A largely helical protein surface lined with leucines and aromatic rings, with charged groups among them, poses a twofold chemical problem: a partner must cover the nonpolar side chains while leaving the polar ones either paired or in water. The site considered here belonged to a betaproteobacterial phenylalanine-4-hydroxylase, and the binder was a helical miniprotein of 94 residues.

The target sequence, possibly a single domain of the enzyme, was: MIADYIQRYGEGGLKADHLGACEMLSRLYWYTIEFGLIREPQGLRAYGAGILSSSGELQYSVQSPEPRRLPLELARTMRTRYKIDTYQQTYFVIDNFEQLFHLTEPDFTALYEELRVLPEYGADSELLPLNPDRAPPAHAAAPTSPGH

The starting binder was: SAEKLAAVAKAMRYVLFLAEQYREAVDAYEASGSEEDEEEAEKRLEKLEKAMKKARKLFEKELKEAEEEGDTDFAAIVFKLLGMLEQAGLIISS

Folding the sequences together gives this model.
């Protein structure tokens, strides 16, 4: 029964920790599957589904000087907030697709506990004051058709 | 292919949307303690678990097809999605 799940999580840990882990997982999804970039010998290329569905962001993500482009790192990515209504202000870059393959090897339980007490980054990669309970935007979960 | 990428991304977006809906229902039950809010959270959890099972089946199929076609880039993307889905399941069930 759901009441038992809720009470067990409250007793062995905080319910905010469980929901915070979902938020961090959503950020990892966002910055890889939706908005990931890859560095290839011929230059940067987009592989994220959200980028590839938008001709304007396809050019912006790889060519514009406006956004930050950071190496893909699990902890940093999970700490970085995102926005759904604009071109991304931050992109995370892999050197090869094998790197994605290895992102799920760490024990995420220990990782979530470590990260939940650290400050987060805004969508522009600005370090924010310590306030880990802010909910992510609902855009990544919306069951909407393609086309922004 | 672009169609396959869109399909797996859409399935994962739906799972994440239902996870957010579940989180909202859990928060509401925590605040009220009411049977109505508990029943709503249970309903949303069931829907989320069904969507995760459907997404897993889709991702496993797409991974197999990508490997058969030699599309190693798409296979890596789908493998990552399976890992994310497993993490979501662990969060919910533990």

All structures were modeled, and the effects on binding were estimated from them without experimental testing. Each variant was made from, and compared with, the best binder so far, called the incumbent.

The first variant combined Phe79 to Asp with Ala88 to Leu, both in the binder's third helix, and computed binding went up sharply. Asp79 lay against target Phe101, as the phenylalanine had, while Leu88 settled against target Leu25, which alanine had only grazed. The binder shifted, and its Gln87 gained a hydrogen bond to the backbone of target Thr104. Fuller nonpolar contact at position 88 was a plausible contributor, but neither substitution was isolated. Both were carried forward.

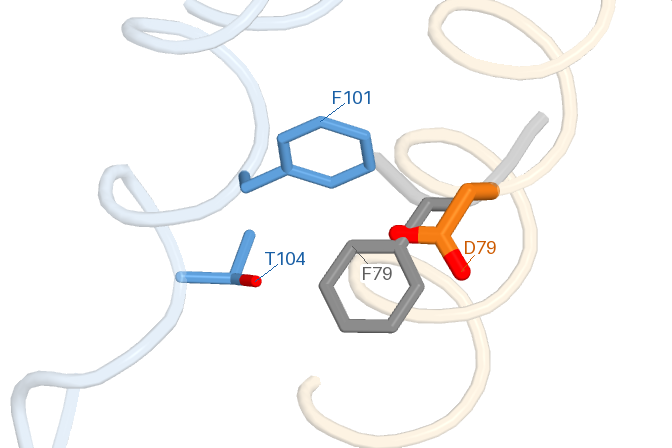
Phe79 to Asp beside target Phe101 and Thr104, with the old side chain in gray, the new one in orange and target residues in blue. Only one of the repeated predictions is pictured each time, with dashes for its possible hydrogen bonds; the text follows the consensus of the predictions, so the two can differ.

In the first helix, Ala9 to Leu with Arg13 to Val was predicted to be very harmful. Ala9 had made a backbone hydrogen bond to target Tyr29, and Arg13 had touched that tyrosine while forming a salt bridge with target Glu34. The binder now sat differently, with Leu9 against target Leu28, Tyr29 and Ile33, and Val13 against target Leu100 and Phe101. Either the added bulk or the lost charge pair could have unsettled the earlier arrangement.

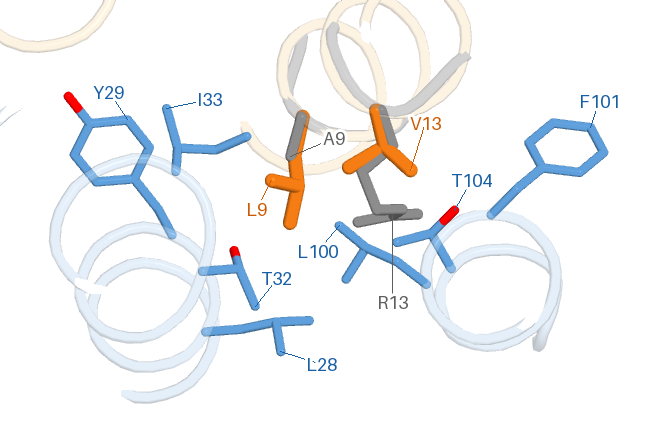
Ala9 to Leu and Arg13 to Val, with the old binder laid onto the new pose, near target Leu28, Tyr29, Ile33, Leu100 and Phe101.

Pairing Leu16 to Phe with Leu88 to Tyr sent computed binding steeply down. In the first helix, Phe16 retained contact with target Ser26 and Tyr29 but lost Leu25. Tyr88 kept target Leu25 and added Cys22, and the binder moved. Rigid rings may have fitted around Leu25 less well than leucines, although the blame could not be divided.

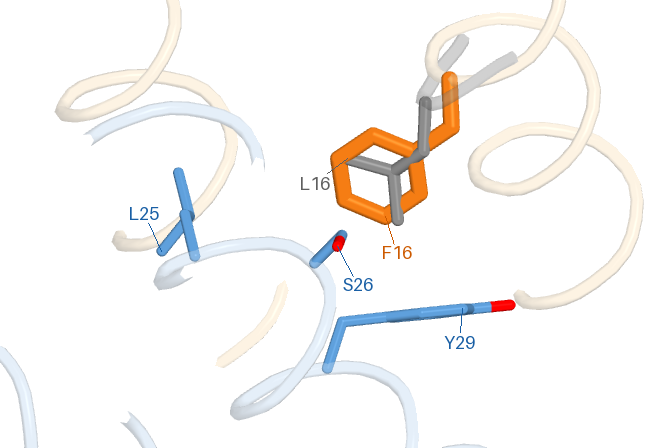
Leu16 to Phe with target Leu25, Ser26 and Tyr29.

Ile77 to Val and Ile91 to Met, both in the third helix, were together predicted to be strongly harmful. Ile77 had rested against target Ile33, Tyr47 and Phe97, whereas valine, one carbon smaller, made only glancing contacts. In the shifted complex, Met91 kept target Ala21 and exchanged Leu19 for Cys22 and Phe108. Staying hydrophobic was apparently insufficient when length and shape changed.

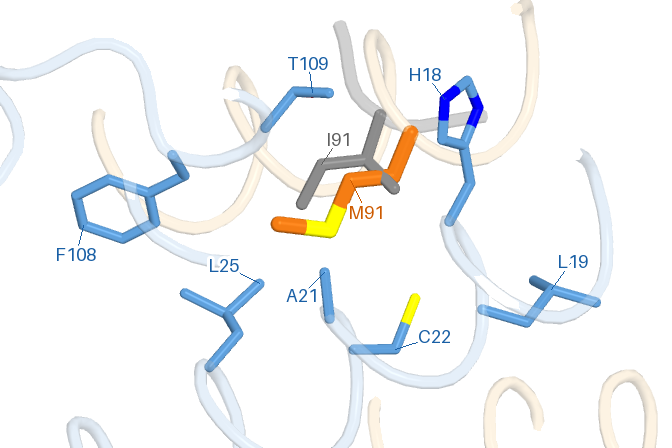
Ile91 to Met among target Leu19, Ala21, Cys22 and Phe108.

With Arg13 to Trp alone, computed binding went far down. The variant could not be placed reliably on the target. Tryptophan cannot reproduce arginine's salt bridge to target Glu34, and that loss, or the bulk of the ring, probably mattered.

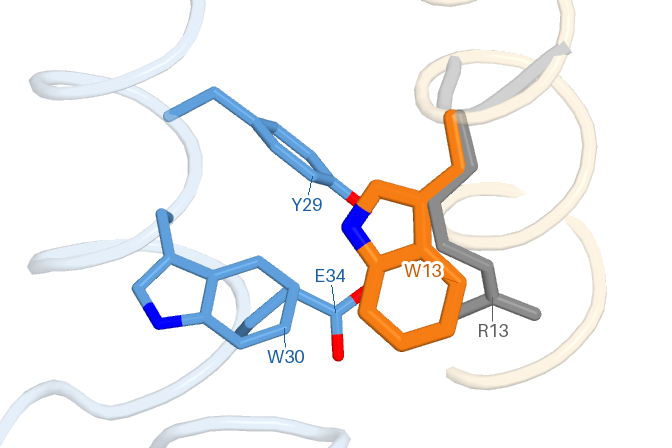
Arg13 to Trp, laid onto the incumbent's pose, beside target Tyr29, Trp30 and Glu34.

The single substitution Asp79 to Leu was predicted to be harmful. Both side chains met target Phe101, and binder Lys80 gained a hydrogen bond to target Thr32. Leucine would ordinarily suit an aromatic neighbor, so the contacts did not explain the decline.

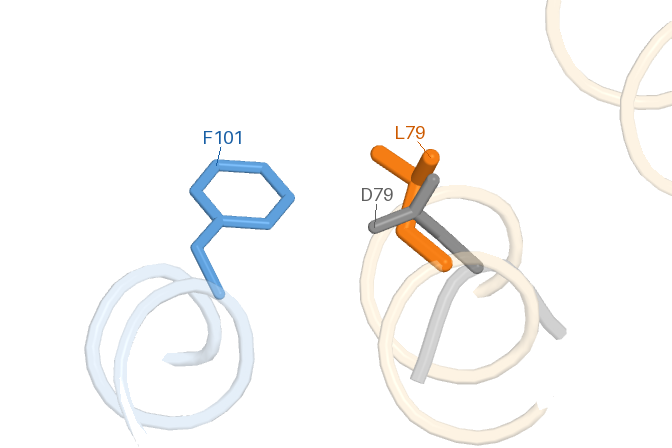
Asp79 to Leu next to target Phe101.

Tyr22 to Phe, in the first helix, left computed binding essentially unchanged. Either ring rested on target Leu19, suggesting that the hydroxyl contributed little. The incumbent kept its tyrosine.

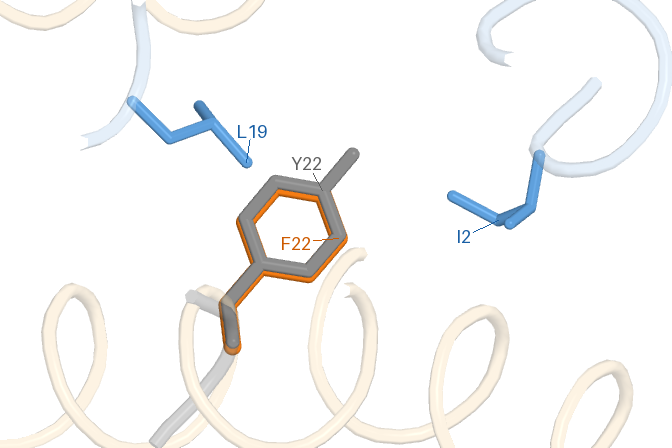
Tyr22 to Phe near target Ile2 and Leu19.

When Glu30 to Trp accompanied Asp79 to Val, computed binding dropped steeply. Glu30, late in the first helix, had hydrogen bonded to the backbone of target Ala16. The tryptophan instead lay against target Tyr9 and Gly13 in a shifted complex, while Val79 stayed against target Phe101. The missing hydrogen bond may have contributed, but a cost from valine could not be excluded.

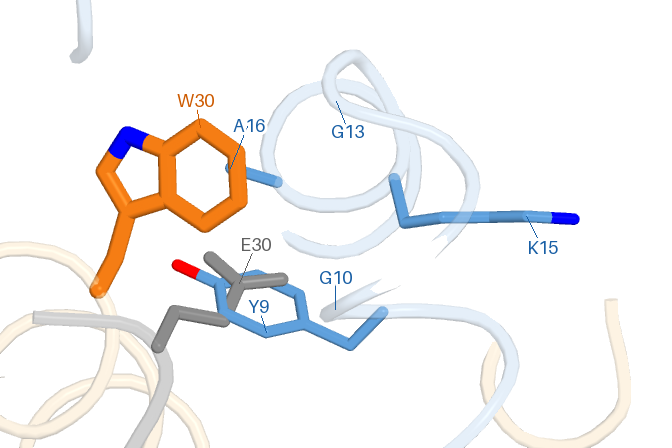
Glu30 to Trp with target Tyr9, Gly13 and Ala16.

Leu90 to Lys, in the third helix, was predicted to be helpful. Neither side chain touched the target consistently, although binder Val26, Asp27 and Glu30 gained contacts with target Lys15, Ala16 and Leu14, respectively. Lysine may have better suited a position facing water, but no direct contact accounted for the gain. This variant became the incumbent.

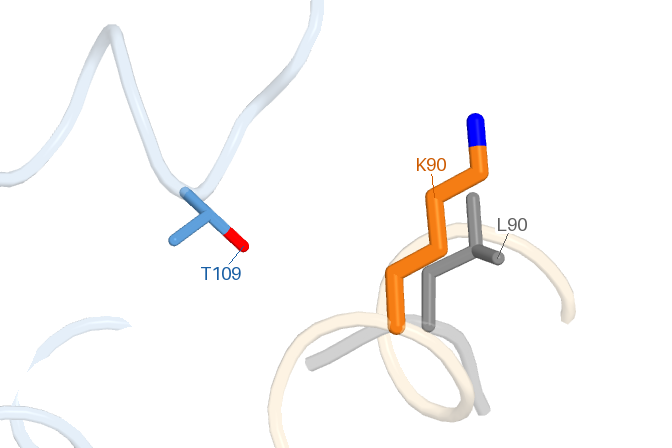
Leu90 to Lys near target Thr109.

Computed binding went down greatly with Leu16 to Ser. Leucine had covered target Leu25 and Tyr29, whereas the small, polar serine held no lasting contact, and binder Leu88 also lost touch with target Leu25. The substitution probably left a gap in a shared nonpolar cluster.

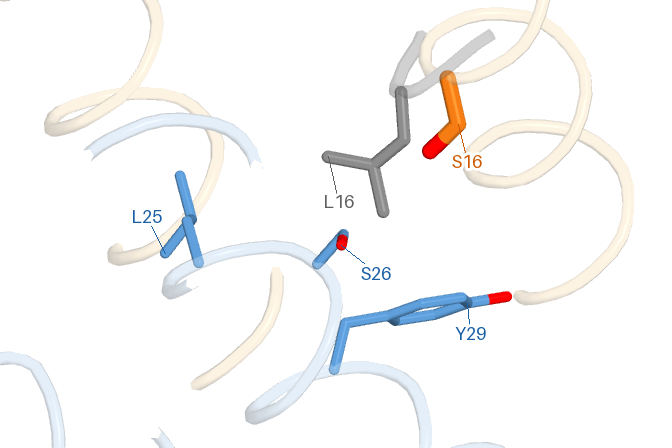
Leu16 to Ser beside target Leu25, Ser26 and Tyr29.

In the third helix, Met84 to Val was predicted to be severely harmful. Methionine had reached target Leu25 and Tyr29, but valine reached only Leu25, from which binder Leu16 came away. New contacts elsewhere with target Ile2 and Ile6 evidently did not compensate. A short, branched side chain seemed unable to span this patch.

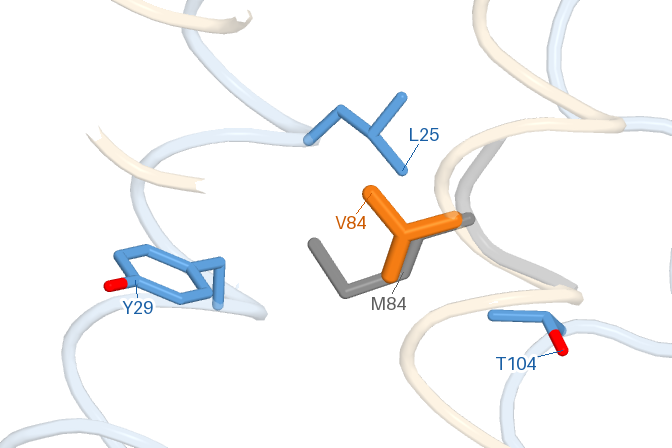
Met84 to Val with target Leu25, Tyr29 and Thr104.

Combining Arg13 to Trp with Asp79 to Val drove computed binding far down. The binder adopted another orientation, with Trp13 among target Leu28, Ile33, Leu100, Leu103, Thr104 and Phe108 and hydrogen bonded to Thr32. The salt bridge to target Glu34 was gone, and Val79 had left target Phe101. Extensive contact around one ring apparently could not replace the original interface.

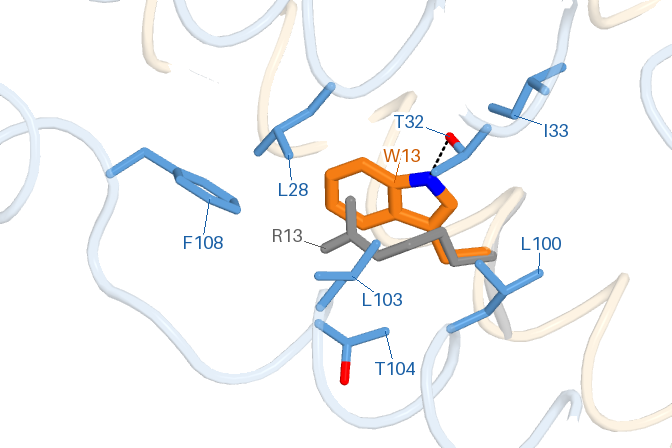
Arg13 to Trp, with the old binder laid onto the new pose, among target Leu28, Thr32, Ile33, Leu100 and Leu103.

Glu38 to Ile in the second helix, with Ile92 to Trp in the third, was predicted to be highly harmful. Position 38, previously without a stable partner, now met target Ile2, Ala3 and Ile6. Position 92 lost its backbone hydrogen bond to target Lys15 and merely brushed Tyr5. The binder shifted, separating its Leu16 from target Leu25 and its Tyr22 from target Leu19. Either substitution might have drawn it out of register.

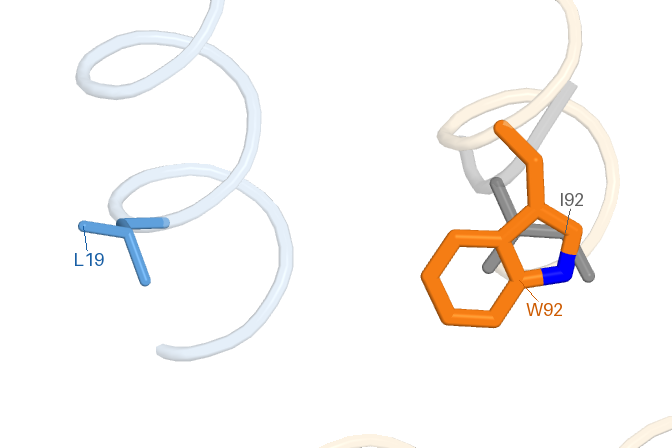
Ile92 to Trp near target Leu19.

At the binder's C terminus, Ser94 to Gln was predicted to be harmless, with no clear benefit. Serine had skimmed target Lys15 and Thr109, and glutamine lay more fully against Thr109, perhaps a weak anchor for a mobile chain end. Serine was retained.

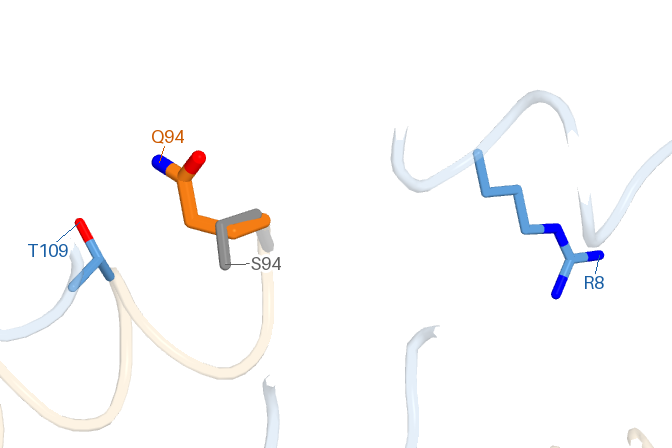
Ser94 to Gln with target Arg8 and Thr109.

After Leu81 to Trp, in the third helix, computed binding fell sharply. Leucine had nestled against target Tyr29 and Ile33, and no dependable arrangement emerged for the variant. The indole was probably too large for that space.

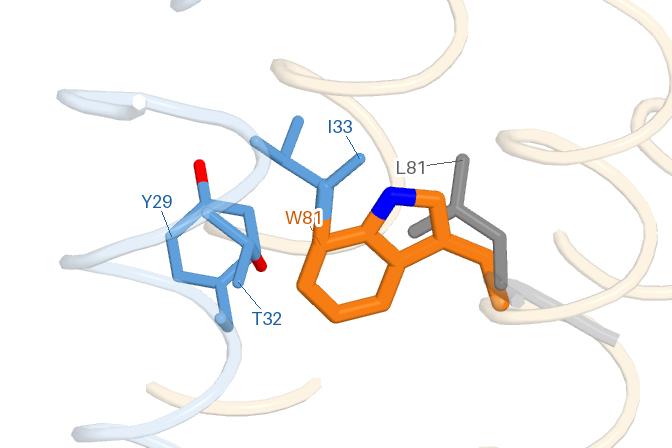
Leu81 to Trp beside target Tyr29, Thr32 and Ile33.

At the neighboring position, Lys80 to Leu sent computed binding up. Lysine had hydrogen bonded to target Thr32 and lain along Leu100 and Leu103. Leucine gave up the bond but still touched those residues and added target Ile33, so it probably suited this mostly nonpolar recess without the cost of burying a charge. Elsewhere, binder Ser94 gained a backbone hydrogen bond to target His18, while some contacts with target Lys15 and Ala16 lapsed. The substitution was carried forward.

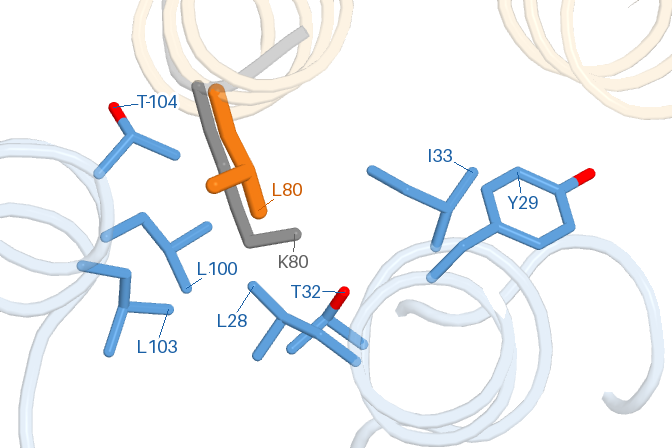
Lys80 to Leu among target Thr32, Ile33, Leu100 and Leu103.

Gly33 to Glu, in the loop after the binder's first helix, left computed binding about level. Neither residue engaged the target steadily. Hydrogen bonds gained elsewhere to the backbone of target Ala3 and Ala16 may have balanced those lost at His18. The incumbent stood.

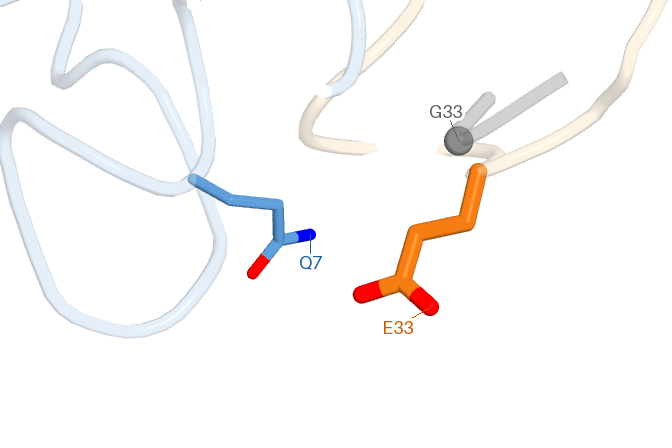
Gly33 to Glu near target Gln7.

Asp79 to Leu, now in a binder carrying Leu80 and Lys90, was predicted to be harmless but no improvement, and was not adopted. Position 79 again met target Phe101, while binder Ile77 lost target Tyr47. The contrast with its earlier cost suggested that the effect depended on the surrounding sequence.

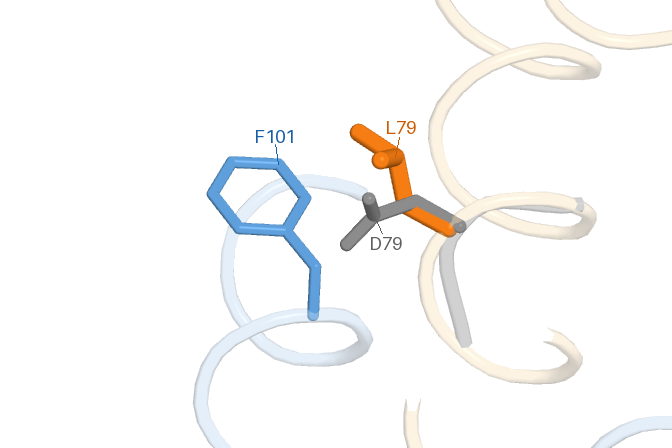
Asp79 to Leu beside target Phe101.

The best design overall therefore carried Phe79 to Asp, Lys80 to Leu, Ala88 to Leu and Leu90 to Lys. Its interface was modeled with confidence, and its predicted binding was far better than that of the starting binder.

Its sequence was: SAEKLAAVAKAMRYVLFLAEQYREAVDAYEASGSEEDEEEAEKRLEKLEKAMKKARKLFEKELKEAEEEGDTDFAAIVDLLLGMLEQLGKIISS

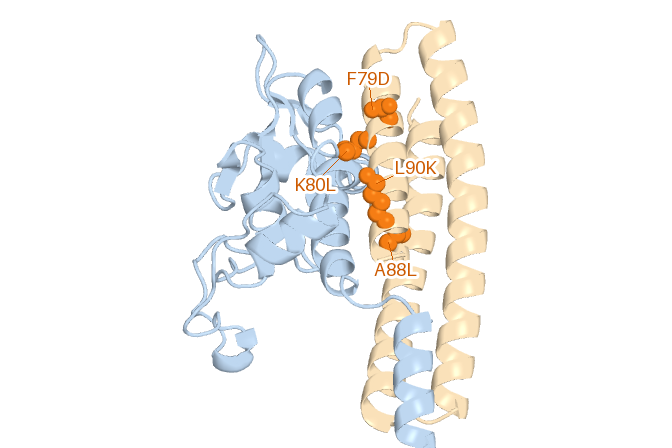
The final complex, with the target in pale blue, the binder in pale orange and side chains that differ from the start as orange spheres.

Taken together, the predictions favored an interface carried by the binder's first and third helices, with closely fitted aliphatic side chains. These were Leu16, the long Met84 and probably Leu88 around target Leu25 and Tyr29, Leu81 against target Tyr29 and Ile33, and Leu80 beside target Ile33, Leu100 and Leu103. Binder Ile77 and Ile91 were preferred too, although they were varied only together. Among polar residues, the models favored Arg13, paired with target Glu34, and lysine over leucine at position 90, while no nonpolar replacement improved on Asp79. They argued against shortening positions 16 and 84, removing the charge at 13 or crowding 81 with a large ring, and against new hydrophobic contacts that came at the price of displacing the binder from this central patch.